# Designing a nanobody against a VOC domain-containing protein

The starting nanobody meets its target, a VOC domain-containing protein, with all three binding loops. CDR1 and CDR2 face a largely acidic surface, while CDR3 spreads over a more hydrophobic one.

Target: MNYDNFFYPAEDLDESKKFYNEVLELPIKFDFSQKGMIAFNVGNEEAAIIIKDKQKFPDIQPSVWIEVENVQTTYEKLLKKNVKFRSKPFKIPTGWVVELYDPSGNIIGITDYNTE

Starting design: QVQLVESGGGLVQAGGSLRLSCAASGFRYRPKIMAWYRQAPGKQRELVAAINRYGRTNYADFVKGRFTISRGNAKNTVYLQMNSLSVEDTAVYYCATIRRLDYLFYTEYWGQGTQVTVSS

Predicted structure:
């Protein structure tokens, strides 16, 4: 398992961009402001902090995303442990995803890069 | 800046073999997915093979065990071993990778391609 990315809501995308880029001095990794998202590098970490504009993504919640070798295998293993999922695994262009809840209701995303 | 450079294409007789190489630069970490695509004249670009960073591979049905995708010792190199080539394999072969922001937004990176021509 490895970190994939970290997601946080932004109430004002331009204000948040300045905070992460100028106040925290984090370099911009990708700037998709027109689509409501900006990613920042943190040191030598592969995983980025990604902010998402609440105006475009009103249901956005803070979440950590974790890369696994296979989402379906991980899903089945965790389902046997009575983990609560937002949905069954679903395919995206780059692989598979599924979201789950911890005991406190925090969202954890699970993803892989299996394009079949 | 991300760059993908293919090599190893050329002219080969039917039944022959070629080994394609793709060198990727501008990545700080091993790419999550590396893939080979091909495009024959008048046809759409199609997946040939893909490999993720865990070594899991995926092949198009037309490959039928003739091709093998692999990673080199260098973190940024992939190969396509192509055996038992036929005229239908004639195409430009492209190396590709992706970088993902979230499950809805991603960026694709493509090489310039290398020509493979199979003569009967």
């Amino acid at each position: 398992m490895n970190y994939d990315n970290f997601f946080y809501p932004a109430e004002d995308l331009d204000e948040s961009k300045k905070f992460y880029n100028e106040v925290l001095e984090l370099p911009i990794k990708f700037d998709f402001s027109q689509k409501g998202m900006i990613a920042f590098n943190v040191g030598n970490e592969e995983a980025a902090i990604i902010i998402k504009d609440k105006q475009k993504f009103p249901d956005i919640q803070p979440s950590v995303w974790i890369e696994v070798e296979n989402v379906q295998t991980t899903y089945e293993k965790l389902l046997k442990k009575n983990v609560k999922f937002r949905s069954k695994p679903f395919k995206i262009p780059t692989g598979w995803v599924v979201e789950l809840y911890d005991p406190s209701g925090n969202i954890i995303g699970i993803t892989d890069y299996n394009t079949e | 800046q991300v760059q993908l450079v293919e090599s190893g294409g050329g002219l080969v007789q039917a039944g022959g073999s070629l080994r394609l190489s793709c060198a990727a630069s501008g990545f700080r970490y091993r790419p999550k997915i590396m893939a080979w695509y091909r495009q024959a004249p008048g046809k759409q670009r199609e997946l040939v093979a893909a490999i993720n960073r865990y070594g899991r591979t995926n092949y198009a049905d037309f490959v039928k065990g003739r091709f093998t995708i692999s990673r080199g010792n260098a973190k940024n190199t992939v190969y396509l071993q192509m055996n038992s080539l036929s005229v239908e394999d004639t195409a430009v072969y492209y190396c590709a990778t992706i970088r993902r922001l979230d499950y809805l937004f991603y960026t694709e990176y493509w090489g310039q391609g290398t020509q493979v021509t199979v003569s009967s």

All structures and binding outcomes here are predicted rather than measured. Numbering runs sequentially along each chain, not by an antibody scheme. Each step begins from the current lead; replaced residues are the binder's, and the residues they touch are the target's.

1. What happens with threonine in place of Arg28, which hydrogen-bonds to the backbone of target Gly43? Predicted affinity increases greatly, making this the current lead. Thr28 has no steady partner, but binder Arg53 gains a salt bridge to Glu67 while binder Lys32 loses its hydrogen bond to Tyr113. The benefit may be indirect.

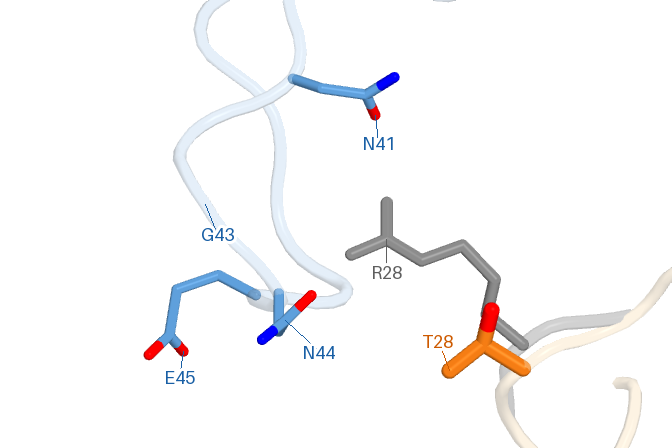
Threonine (orange) in place of Arg28 (gray), with target Gly43, Asn44 and Glu45 (blue). Throughout, dashed lines are the polar contacts of just the one model drawn; the text goes by what most predictions agree on, which may be fewer bonds.

2. Binder Arg53 pairs with Glu46 and Glu67, Ile98 grazes Thr94, and Arg100 contacts Asp4, Thr94, Thr111 and Tyr113: what if lysine, tryptophan and histidine take their respective places? The trio is predicted to diminish binding. Trp98 rests against Thr94, but the salt bridges to Glu46 and Asp4 disappear, a likely cost.

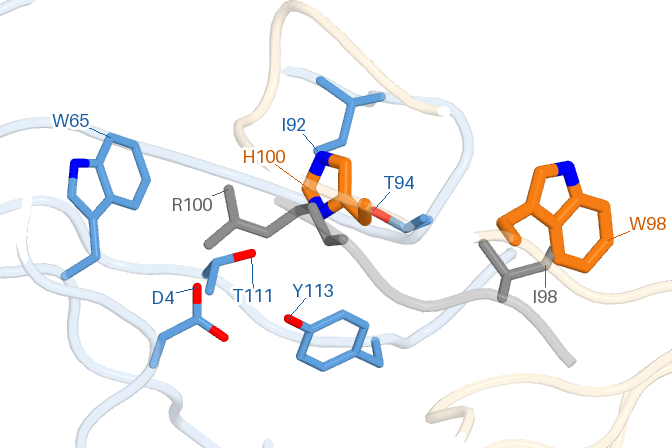
Histidine for Arg100 and tryptophan for Ile98, with target Asp4, Thr94 and Tyr113.

3. How about leucine in place of Ile33, which touches Thr94, Tyr113 and Thr115, glutamate in place of Arg99, beside Lys29 and Phe30, and isoleucine in place of Thr107, against Phe30? Together they are predicted to stabilize the complex, and all carry forward. Leu33 keeps only Thr115, binder Glu99 pairs with Lys29, and Ile107 adds Phe32. Turning repulsion into attraction plausibly helps, though no replacement is tested alone.

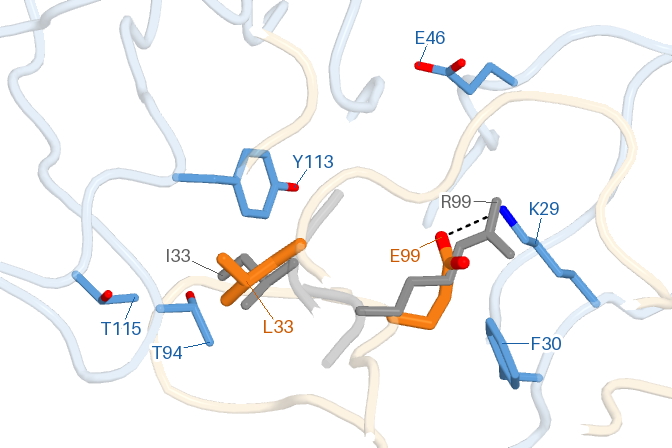
Leucine for Ile33 and glutamate for Arg99, with target Lys29, Phe30 and Thr115.

4. Does leucine in place of Glu108, which has no lasting target contact, matter? Predicted affinity decreases. Leucine finds no partner either; contacts shift around binder Tyr54, Ile98 and Arg100, but the cause is unclear.

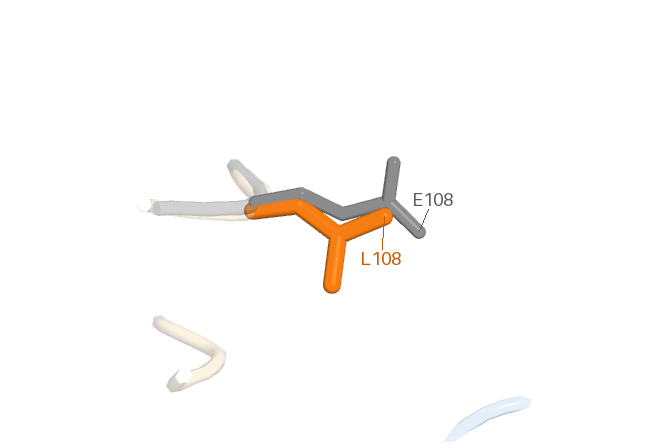
Leucine for Glu108, with no target residue nearby.

5. What of isoleucine in place of Arg30, which only brushes Glu46? Predicted affinity is essentially unchanged, and the current lead stays. The faint contact vanishes, suggesting it contributes little.

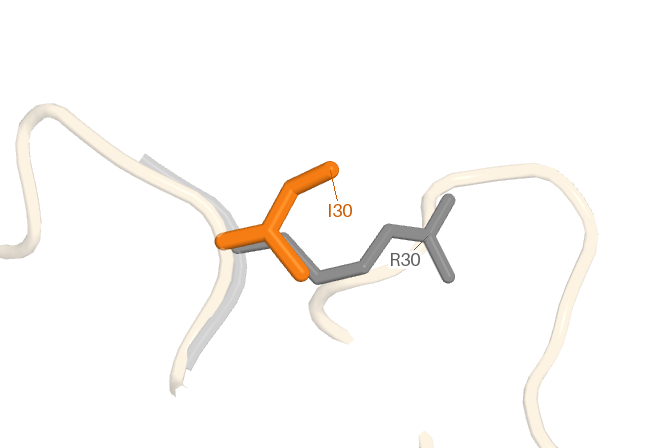
Isoleucine for Arg30, with no target residue nearby.

6. What does threonine do in place of Arg53, the partner of Glu46 and Glu67? It is predicted to destabilize the complex. Thr53 only hydrogen-bonds to Glu67. Although binder Lys32 picks up both glutamates, this acidic patch seems to prefer arginine's reach and charge.

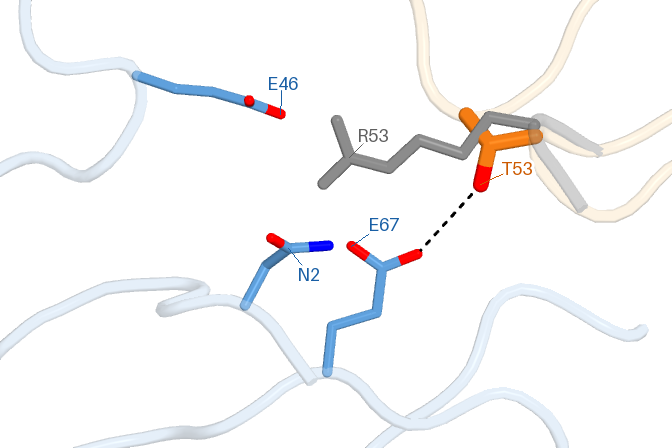
Threonine for Arg53, with target Glu46 and Glu67.

7. What follows from glutamate in place of Arg30, at the fringe of Glu46, with leucine and aspartate in place of Pro31 and Leu104, both without steady partners? The set is predicted to boost binding and becomes the current lead. Glu30 skims Glu46, Leu31 stays unengaged and Asp104 grazes Pro93, so the contacts do not explain the gain.

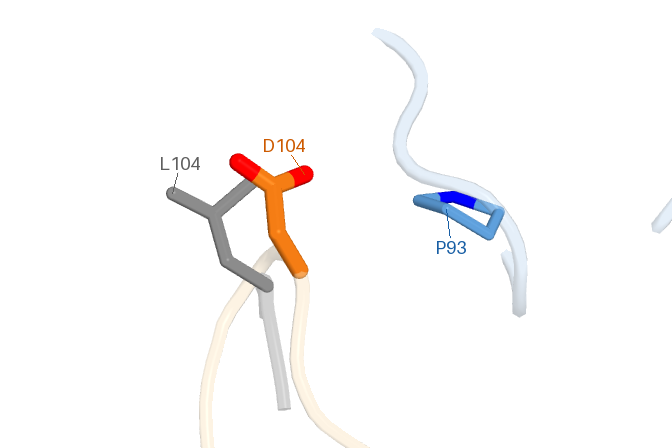
Aspartate for Leu104, with target Pro93.

8. Binder Asp102 meets Met37 and Lys52, while Asp104 brushes Pro93 and Tyr109 brushes Phe30: what if they become asparagine, glutamate and arginine? Predicted affinity decreases. The light contacts persist, but the salt bridge to Lys52 becomes a hydrogen bond, perhaps a weaker hold.

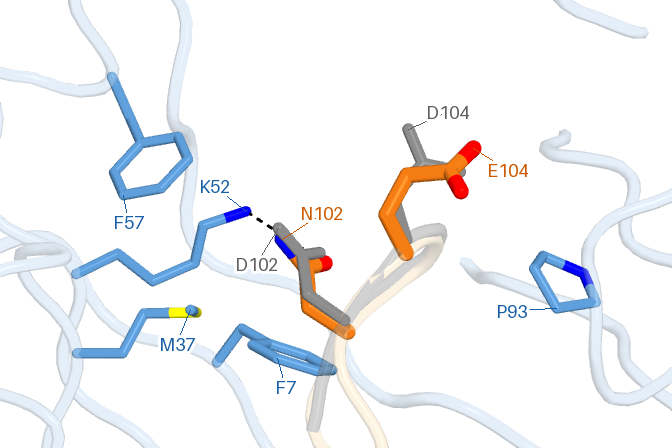
Asparagine for Asp102 and glutamate for Asp104, with target Met37, Lys52 and Pro93.

9. How do arginines fare in place of Tyr54, lying along Glu67, Val68 and Glu69, and Asn58, touching Thr115 and Glu116, with threonine in place of Ile107, against Phe30 and Phe32? They are predicted to diminish binding. Arg54 pairs with Glu67 but leaves Val68, Arg58 keeps both neighbours, and Thr107 loses Phe32. Lost packing may outweigh the added attraction.

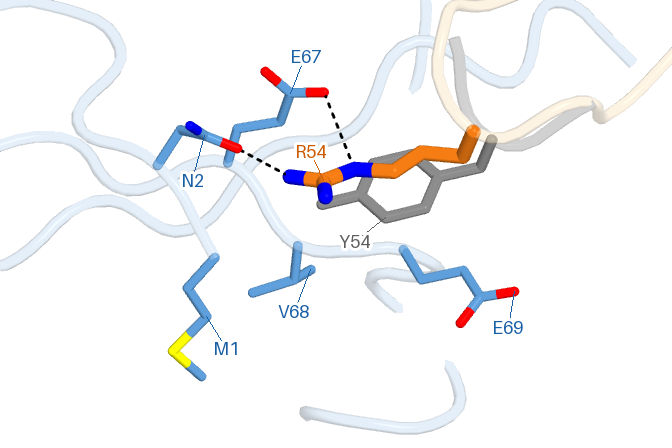
Arginine for Tyr54, with target Asn2, Glu67, Val68 and Glu69.

10. What about leucine in place of Ile98, against Thr94 and Tyr113, aspartate in place of Glu99, paired with Lys29, and threonine in place of Ile107, spanning Phe30 and Phe32? This step is predicted to destabilize the complex. Leu98 and Asp99 preserve their contacts, so suspicion falls on Thr107 losing Phe32.

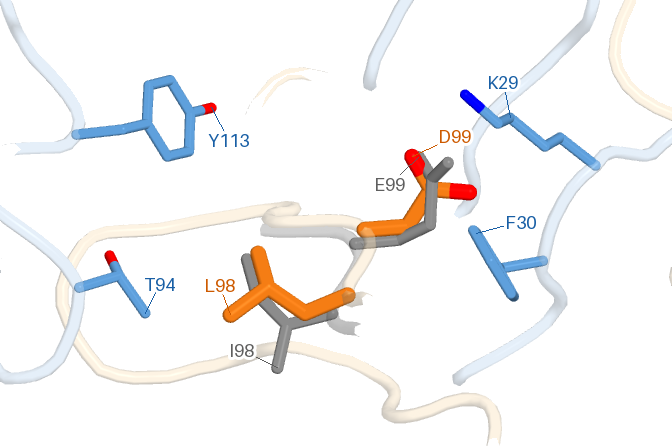
Aspartate for Glu99 and leucine for Ile98, with target Lys29, Phe30, Thr94 and Tyr113.

11. Binder Tyr54 lines Glu67 through Glu69, Glu99 pairs with Lys29, and Arg100 hydrogen-bonds to Asn5, Thr94, Thr111 and Asp112: what do lysine, tryptophan and methionine do in their places? Predicted affinity decreases sharply. The nanobody shifts, and Lys54 retains only Glu67, through a salt bridge. Losing the Lys29 pairing and arginine's hydrogen bonds probably contributes.

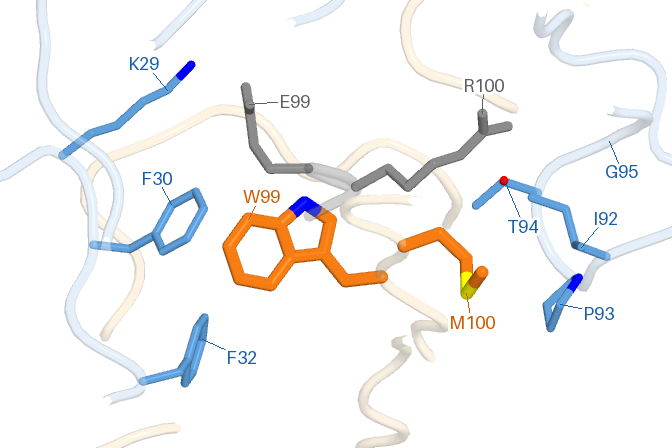
Methionine for Arg100 and tryptophan for Glu99, with target Lys29, Phe30, Ile92 and Thr94.

12. What comes of arginine in place of Lys32, which pairs with Asp4 and Glu46 and leans on Tyr113? Predicted affinity holds about level, so lysine stays. Arginine adds hydrogen bonds and a salt bridge to Glu67, yet lysine may already supply the charge this site needs.

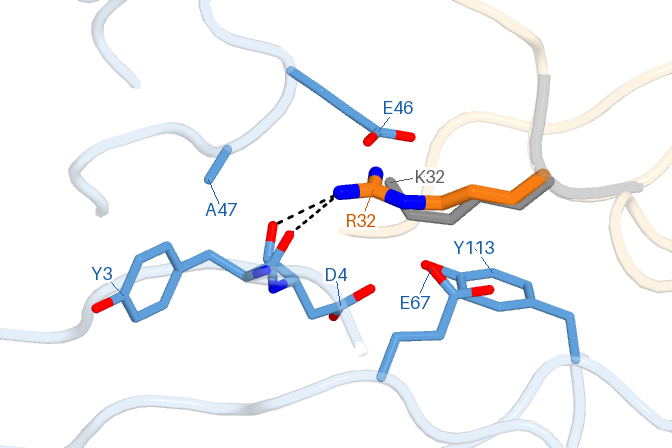
Arginine for Lys32, with target Asp4, Glu46, Glu67 and Tyr113.

13. What if tryptophan replaces Asn52, bonded to Tyr113 and Asn114, tyrosine replaces Arg100, with its network around Thr94, and isoleucine replaces Tyr103, against Trp65, Phe90 and Ile92? The combination is predicted to destabilize the complex severely. No reliable binding arrangement emerges, so contacts cannot assign blame.

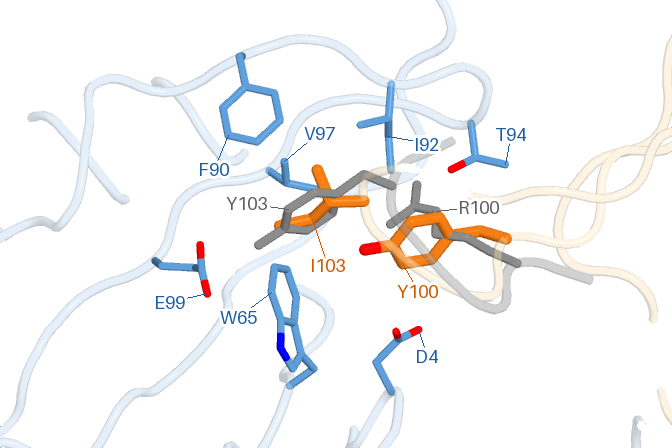
Tyrosine for Arg100 and isoleucine for Tyr103, with target Trp65, Phe90, Ile92 and Thr94.

14. And aspartate alone in place of Asn52, which hydrogen-bonds to Asn114 and the Tyr113 backbone? Predicted affinity decreases. Asp52 holds neither partner, probably because its side chain cannot donate hydrogen bonds and brings negative charge to an acidic region.

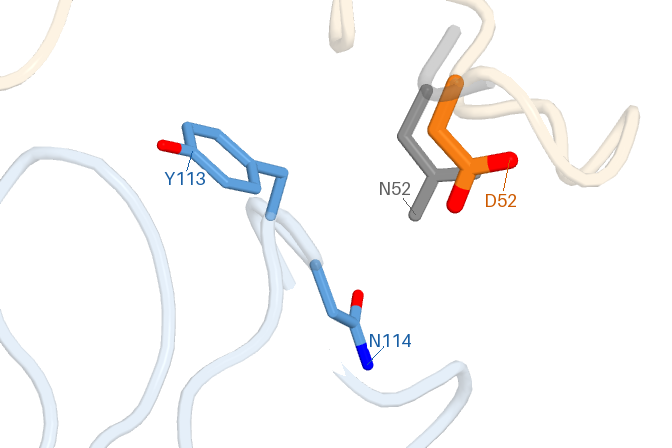
Aspartate for Asn52, with target Tyr113 and Asn114.

15. What results from isoleucines in place of Lys32, paired with Asp4 and Glu46, and Phe105, against Phe32, Lys35 and Met37, plus methionine in place of Tyr103, hydrogen-bonded to target Glu99? They are predicted to diminish binding greatly. Their packing largely survives, but those salt bridges and that hydrogen bond go, suggesting that hydrophobic contact alone is insufficient.

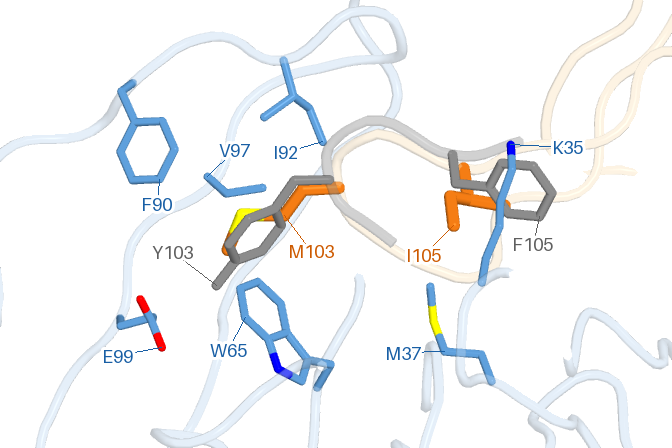
Methionine for Tyr103 and isoleucine for Phe105, with target Met37, Trp65 and Glu99.

16. Binder Tyr29 touches Lys29 and Glu46, Arg100 bonds around Thr94, and Leu101 nestles among Phe30, Phe32, Met37 and Ile50: what if they become asparagine, methionine and valine? Predicted affinity decreases steeply. Asn29 trades Lys29 for the Asn44 backbone, Met100 makes no hydrogen bonds, and the shorter Val101 reaches only Phe30. Each loss may contribute.

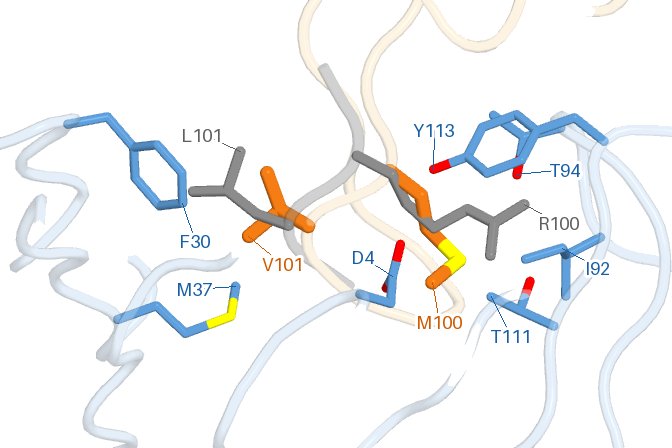
Methionine for Arg100 and valine for Leu101, with target Phe30, Met37, Ile92 and Thr94.

17. How does serine in place of Tyr54, along Glu67 through Glu69, combine with arginines in place of Lys32, beside Asp4 and Glu46, and Asn58, beside Thr115 and Glu116? The step is predicted to destabilize the complex markedly. Both arginines add salt bridges, but Ser54 touches only Glu69. Since Arg32 alone is neutral, the missing ring or Arg58 is the likelier cause.

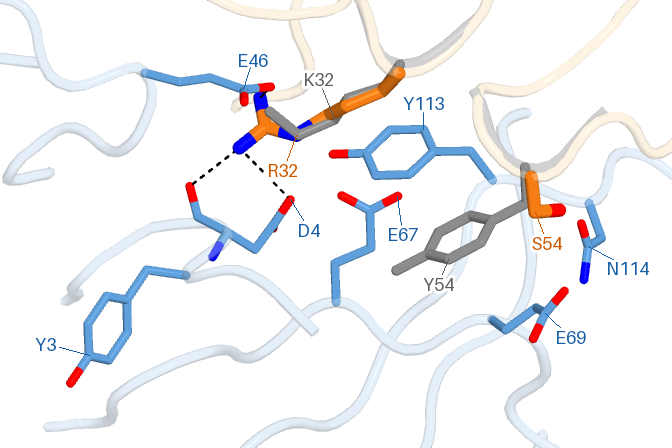
Arginine for Lys32 and serine for Tyr54, with target Asp4, Glu46, Glu67 and Glu69.

18. What about arginine in place of Asn58, bonded to Thr115, leucine in place of Asp104, grazing Pro93, and phenylalanine in place of Tyr106, against Pro93 and Thr94? Predicted affinity decreases. Arg58 bonds to the Thr115 backbone, Leu104 settles against Pro93 and Phe106 keeps both partners, leaving no evident explanation.

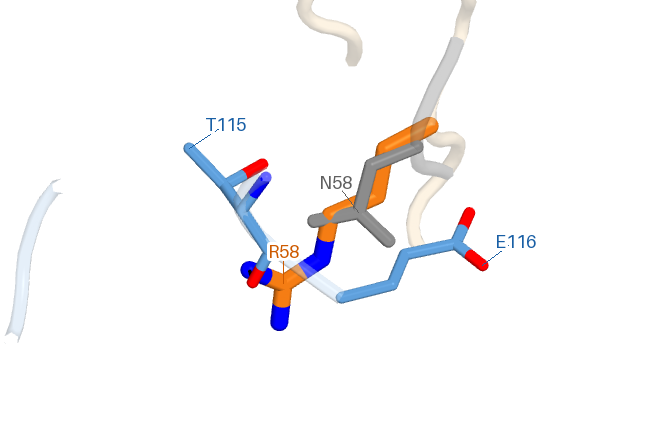
Arginine for Asn58, with target Thr115 and Glu116.

19. Binder Leu33 touches Thr115, Tyr54 covers Glu67 through Glu69, and Tyr106 meets Pro93 and Thr94: how do histidine, serine and leucine serve in their places? They are predicted to diminish binding substantially. Leu106 keeps its partners, but His33 only skims Thr115 and Ser54 disengages, again suggesting that the ring at 54 matters.

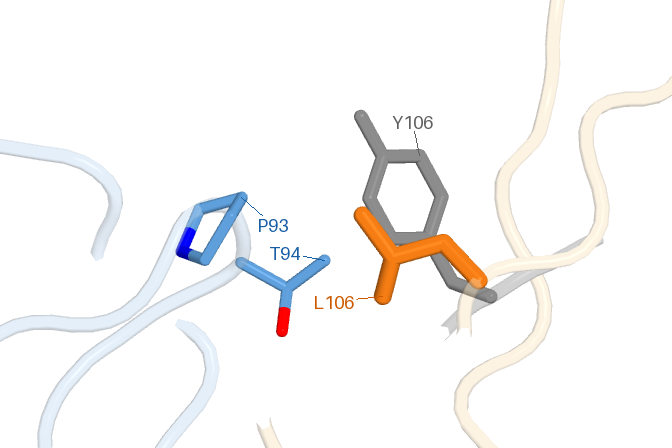
Leucine for Tyr106, with target Pro93 and Thr94.

The best design is the current lead from step 7, with far higher predicted affinity than the start and a confidently modelled interface. It carries Thr28, Glu30, Leu31, Leu33, Glu99, Asp104 and Ile107.

Final design: QVQLVESGGGLVQAGGSLRLSCAASGFTYELKLMAWYRQAPGKQRELVAAINRYGRTNYADFVKGRFTISRGNAKNTVYLQMNSLSVEDTAVYYCATIERLDYDFYIEYWGQGTQVTVSS

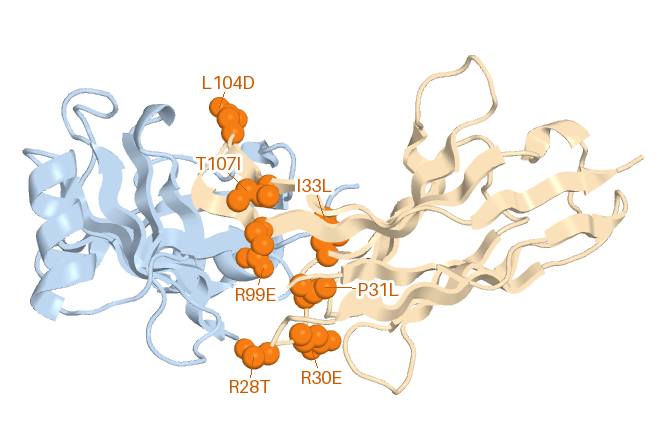
The final complex, with the target pale blue, the binder pale orange and changed side chains as orange spheres.

What does this target want from a binder? At its acidic patch of Asp4, Glu46 and Glu67, the predictions favor lysine or arginine at binder position 32 and arginine at 53. Nearby they favor tyrosine at 54 for packing and asparagine at 52 for hydrogen bonds. Threonine is strongly preferred to arginine at 28, despite lacking a steady contact.

In CDR3, they favor an acid at 99 facing target Lys29, arginine at 100 for its hydrogen-bond network, and aspartate at 102 facing target Lys52. Binder Leu101, Phe105 and Ile107 cover the hydrophobic surface around target Phe32, while binder Tyr103 combines packing with a hydrogen bond. These preferences, like that for Tyr54, rest on grouped replacements and are less certain individually.

The predictions argue against shrinking the packing residues, trading polar anchors for hydrophobic side chains, or putting aspartate at 52 or leucine at 108. Extra salt bridges alone do not ensure higher predicted affinity.